The surface we are covering is a helical face of the ABC transporter Uup C-terminal domain-containing protein from unclassified Flavobacteriales. One end is largely hydrophobic, while the other mixes leucines with acidic side chains. A 66-residue minibinder lays two helices along it. All structures and binding effects here are model predictions, and experiments might show something different.

Here is the target: MVLFIIHYQKEFKKIQHLEKENSKVKSDVKKLSFNEKYEFDNIEKELVDLENEKKKLEENLQKANVAINEIVQITKRLANVVEIIDNKELRWLELSEKQ

And here is the starting binder: DIIIIIIETIEILQKIKKKLKKKLKKIPGVSPEAYEKYAKRVAKTVSQLDELAAFLGQIAPNLLSK

At the outset, the binder's Ile2, Ile6, Phe55 and Ile59 gather around the target's Ile68 and Ile71. Further along, the binder's Lys19, Lys23, Tyr38 and Arg41 meet the target's acidic residues. Each step mutates the running best, which for now is this design.

We begin with L13Y and S31H together, and engagement with the target likely fades. The binder's Leu13 rests against the target's Thr75, and its loop residue Ser31 just grazes the target's Glu97. Both replacements are bulkier, but the variant cannot be placed with confidence, so we cannot tell which one matters. Neither is kept.

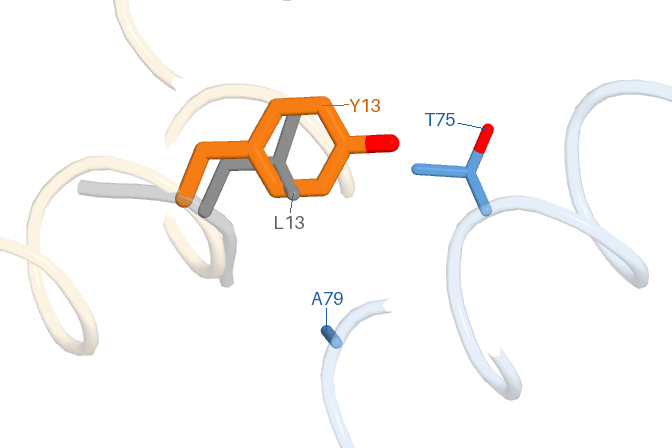
L13Y near the target's Thr75 and Ala79, with the variant overlaid on the earlier pose, the old side chain gray, the new one orange and target residues blue. Here and below, any dashes link polar atoms that lie close in one sampled model; the text follows the consensus of the predictions, so the two can differ.

With L63I, the binder likely ranks alongside the running best. This loop position goes from brushing the target's Ile68 to packing against it, and the binder's Leu52 and Leu56 pick up the target's Leu78 and Thr75, respectively. The added contact brings no clear predicted gain, so Leu63 stays.

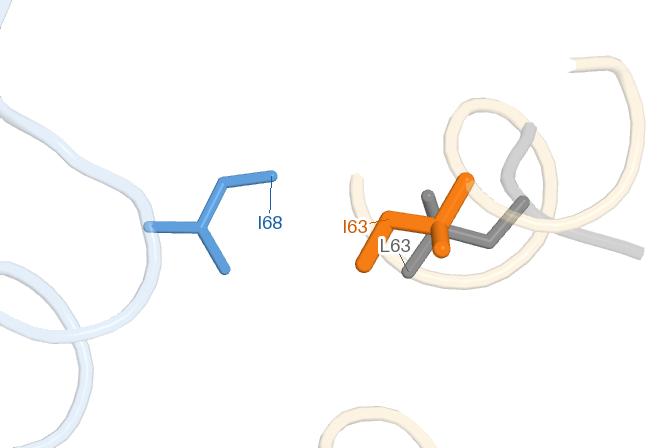
L63I beside the target's Ile68, with the old binder overlaid on the new pose.

Next, Y38N in the binder's second helix is predicted to weaken binding. Tyr38 hydrogen-bonds to the target's Asp86 and lies against Asp86, Leu90 and Leu93. Asparagine hardly reaches those leucines, the pose shifts, and the binder's Lys23 also comes off Leu90. A small polar group apparently cannot replace a ring that offers both a broad face and a hydroxyl. We keep the tyrosine.

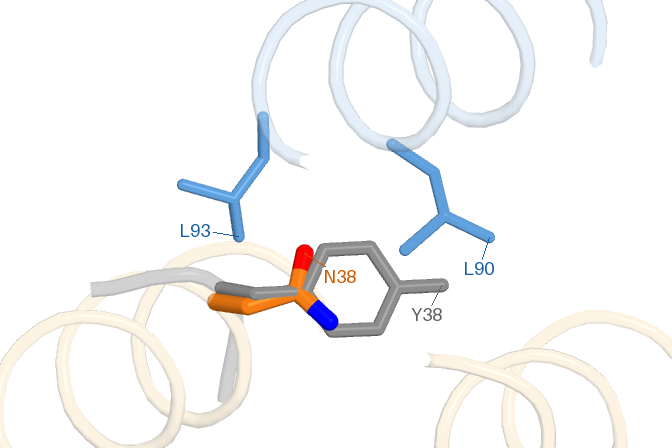
Y38N with the target's Leu90 and Leu93, the old binder overlaid on the new pose.

K23L weakens predicted binding to the target. Lys23, in the binder's first helix, forms a salt bridge with the target's Asp86, hydrogen-bonds to Asn87 and packs against Leu90. With leucine, no reliable pose emerges. Leucine is hydrophobic, like the stem of lysine, but lacks its charged tip, which probably matters beside these polar partners. Lysine stays.

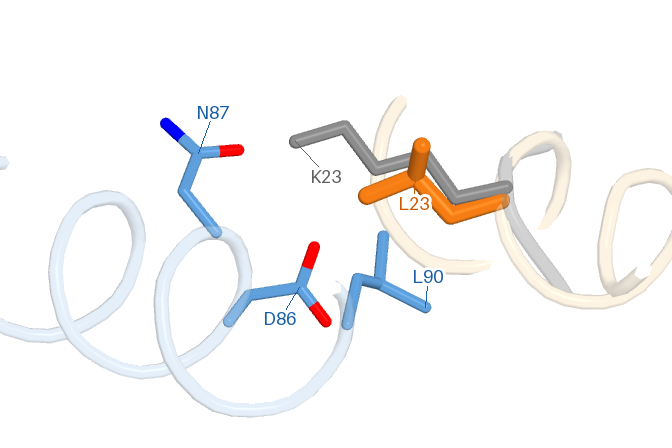
K23L near the target's Asp86, Asn87 and Leu90, with the variant overlaid on the earlier pose.

Now S31E and Y38W: this variant's predicted engagement wanes sharply, and its placement is uncertain. Glutamate could put a negative charge near the target's Glu97, while tryptophan enlarges the ring and removes the hydroxyl that bonds to the target's Asp86. Either could contribute, and both are dropped.

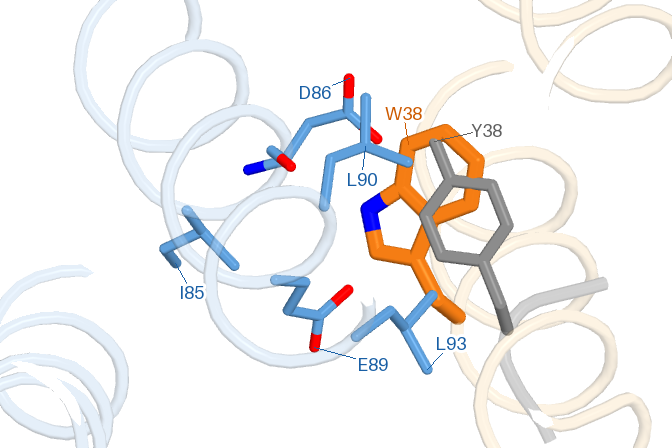
Y38W among the target's Ile85, Asp86, Glu89, Leu90 and Leu93, with the variant overlaid on the earlier pose.

When you put K26M into the binder, predicted affinity holds. Neither lysine nor methionine at this first-helix position touches the target consistently, which may be why removing the charge matters little. The binder's Leu52 gains contact with the target's Leu78, but the running best stands.

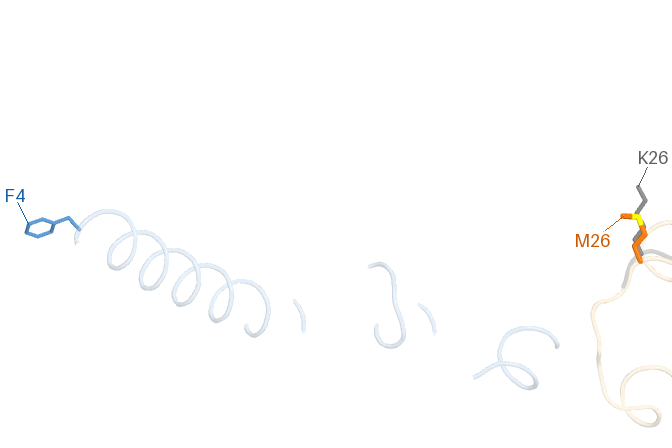
K26M, shown with the target's Phe4.

The K19R variant's engagement with the target likely intensifies. In the binder's first helix, both lysine and arginine form a salt bridge with the target's Glu83, so the contacts alone do not explain the gain. Arginine's flat guanidinium group may meet the carboxylate with better geometry. This becomes the running best, and Arg19 is carried forward.

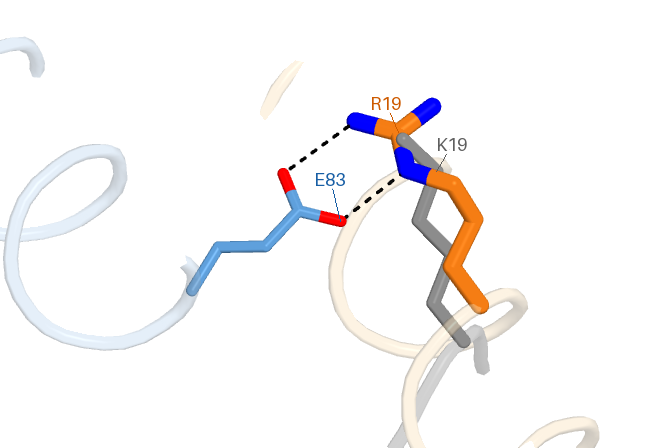
K19R facing the target's Glu83.

With L13F, the binder likely ranks level with the new running best. The pose shifts, and the first-helix phenylalanine settles against the target's Leu61 and Leu78, where leucine met Thr75. The binder's Leu52 and Phe55 gain the target's Gln62, while its Thr9, Ile16 and Leu52 each give up an old partner. This looks like an even trade, and it tells us that ring size alone probably does not explain the L13Y and S31H result. Leu13 remains.

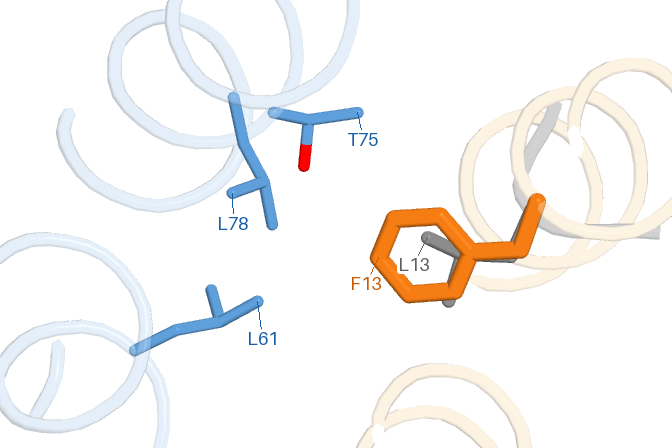
L13F with the target's Leu61, Thr75 and Leu78, the old binder overlaid on the new pose.

Back on the second helix, Y38Q is expected to weaken binding. Glutamine still packs on the target's Leu90, but loses tyrosine's contacts with Asp86 and Leu93. The binder's Lys23 loses its salt bridge to the target's Asp86 as well. As with asparagine, an amide seems a poor substitute for the ring, and the mutation is set aside.

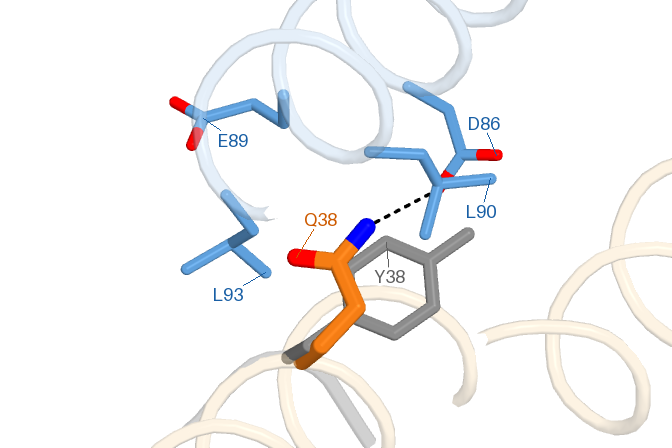
Y38Q among the target's Asp86, Glu89, Leu90 and Leu93.

L13Q lowers predicted binding to the target. Where leucine packed, glutamine only skims the target's Thr75 and Ala79. Further away, the target's Asp86 changes partners, leaving the binder's Lys23 and Tyr38 for its Arg41 and Thr45. Since phenylalanine is tolerated and glutamine costs something, position 13 seems to prefer a nonpolar side chain. We stay with leucine.

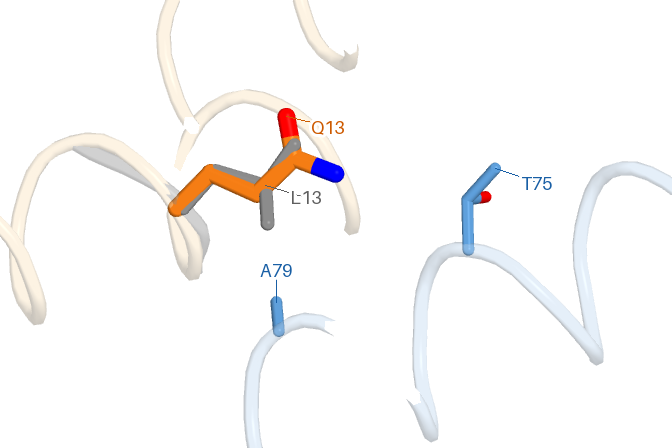
L13Q near the target's Thr75 and Ala79, with the old binder overlaid on the new pose.

Take V30I with R41E, and modelled engagement of the target wanes. In the binder's loop, isoleucine packs against the target's Glu97 just as valine does. In the second helix, Arg41 bridges to the target's Glu51 and Glu89, whereas glutamate loses those bridges and merely brushes the target's Met1. Reversing a charge beside acidic residues is the likelier cause, though it is not tested alone. We keep neither mutation.

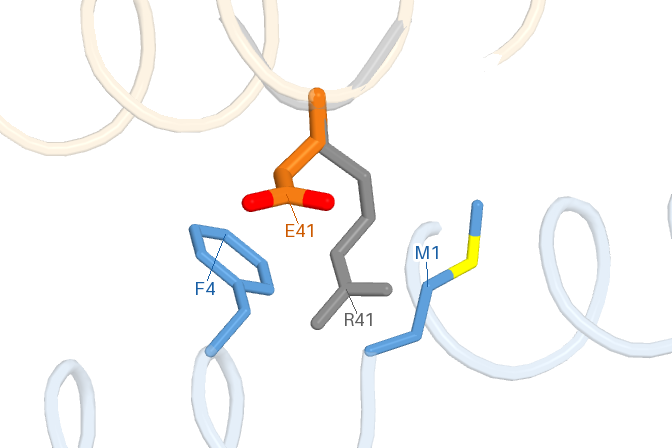
R41E with the target's Met1 and Phe4, the old binder overlaid on the new pose.

When you put V30I and R41P into the binder, predicted affinity falls steeply, and no trustworthy pose is found. Proline cannot make arginine's salt bridges, and it lacks the backbone hydrogen that a helix uses for bonding. V30I is shared with the previous step, so the larger drop suggests that proline does extra harm, perhaps by distorting the helix. The running best is unchanged.

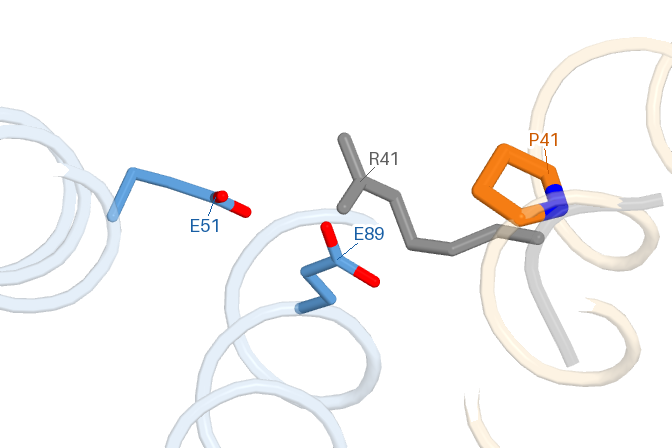
R41P near the target's Glu51 and Glu89, with the variant overlaid on the earlier pose.

For V30E with L56G, engagement likely fades by a wide margin. The binder's Val30 packs on the target's Glu97, and its Leu56 lightly touches the target's Ile71 and Thr75. Neither replacement holds a lasting contact, and the binder's Lys23 and Ile27 both leave the target's Leu90. Charge repulsion from glutamate could be responsible, as could glycine loosening the second helix. Both are discarded.

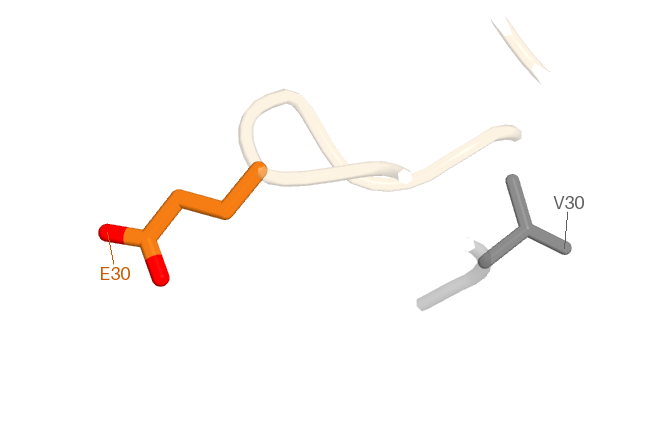
V30E, with the old binder overlaid on the new pose and no target residue close enough to draw.

With I27V and Q48E, the binder likely ranks about even with the running best. In the loop, the shorter valine loses most of isoleucine's contact with the target's Leu90. In the second helix, Gln48, which in the running best hydrogen-bonds to the target's Glu58, gives way to a glutamate that pairs with the target's Lys54 but sits close to Glu58's like charge. The pose shifts, gains and losses may cancel, and the pair is not adopted.

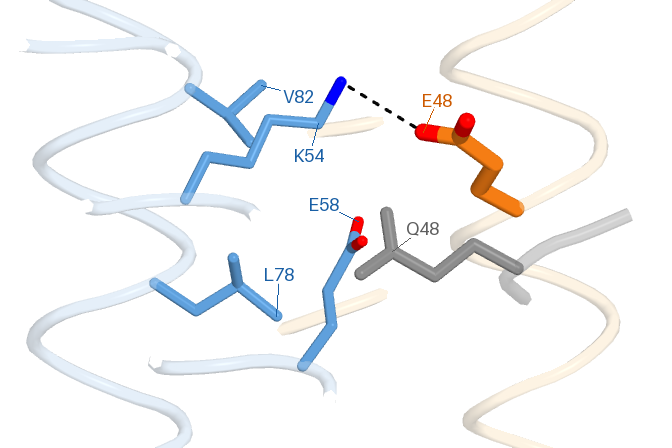
Q48E among the target's Lys54, Glu58, Leu78 and Val82.

Next come R19A and R41Y, together predicted to weaken binding greatly. Alanine cannot form the salt bridge to the target's Glu83, nor tyrosine those to Glu51 and Glu89, and the variant has no dependable pose. Removing positive charge from both helices plausibly hurts on this acidic surface, but we cannot apportion the loss. Both arginines stay.

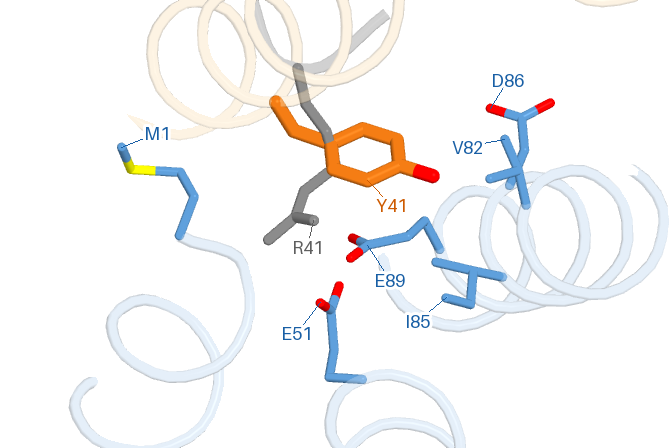
R41Y with the target's Met1, Glu51, Val82, Ile85, Asp86 and Glu89.

K23R greatly weakens predicted binding. In the running best, Lys23 bridges to the target's Glu83 as well as Asp86. Arginine keeps the bridge to Asp86 and the hydrogen bond to Asn87, but loses Glu83 and the packing against Leu90. The binder's Arg41 also lets go of the target's Glu51. Set beside the leucine result, this suggests that position 23 needs lysine's shape as well as its charge, so we retain it.

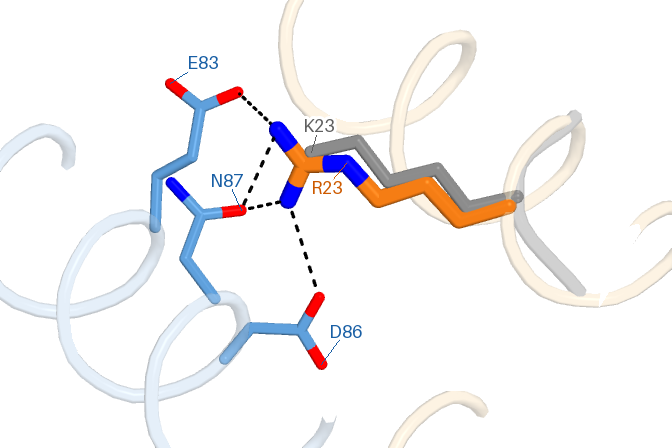
K23R with the target's Glu83, Asp86 and Asn87, the old binder overlaid on the new pose.

With I5D and A34N, modelled engagement of the target intensifies. Position 5, in the binder's first helix, only brushes the target's Val72 and Lys76, both before and after. In the second helix, Ala34 scarcely reaches the target's Leu93 and Glu97, whereas asparagine packs against Leu93 and hydrogen-bonds to Glu97. Those contacts offer an explanation, although aspartate near the target's Lys76 might also help, and neither mutation is tested alone. Both are kept.

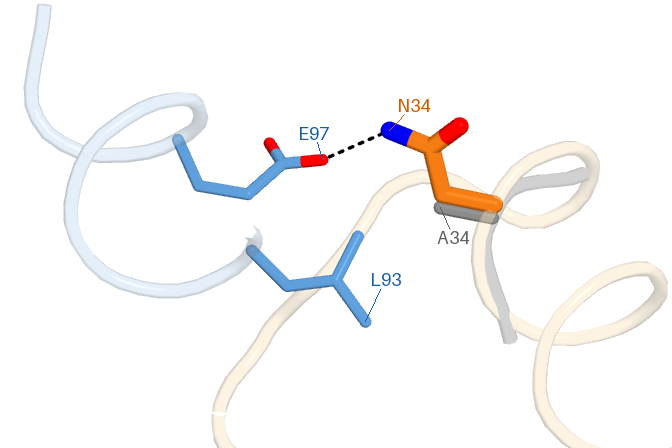
A34N beside the target's Leu93 and Glu97.

That gives us the best design overall, carrying I5D, K19R and A34N. It is predicted to bind far better than the starting design, with a confidently modelled interface.

Here is its sequence: DIIIDIIETIEILQKIKKRLKKKLKKIPGVSPENYEKYAKRVAKTVSQLDELAAFLGQIAPNLLSK

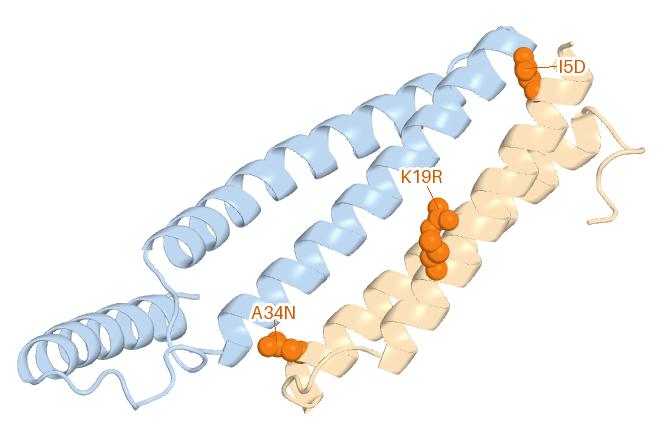
The final complex, with the target pale blue, the binder pale orange and the side chains that differ from the start as orange spheres.

So what does this target want? At the hydrophobic end, the modelled interface has the binder's Ile2 and Ile59 on the target's Ile68, Phe55 on Ile71, and Leu52 on Thr75 and Leu78, though none of those binder positions is varied here. At binder position 13 nearby, the predictions favor a nonpolar side chain, with leucine and phenylalanine about equal.

On the acidic stretch, they favor arginine at binder position 19 for the target's Glu83, and specifically lysine at 23 for Glu83, Asp86, Asn87 and Leu90. They favor tyrosine at 38, bonding to the target's Asp86 while covering Leu90 and Leu93. On evidence from paired mutations only, they also favor arginine at 41 facing the target's Glu89, and asparagine at 34 reaching its Leu93 and Glu97, together with aspartate at 5.

The predictions argue against glutamine at 13, amides at 38, and leucine or arginine at 23. More tentatively, they discourage acidic residues facing the target's Glu89 or Glu97, and proline or glycine within the second helix. Above all, they favor a binder that meets the target's carboxylates with well-fitting positive or hydrogen-bonding groups while keeping the neighboring leucines covered.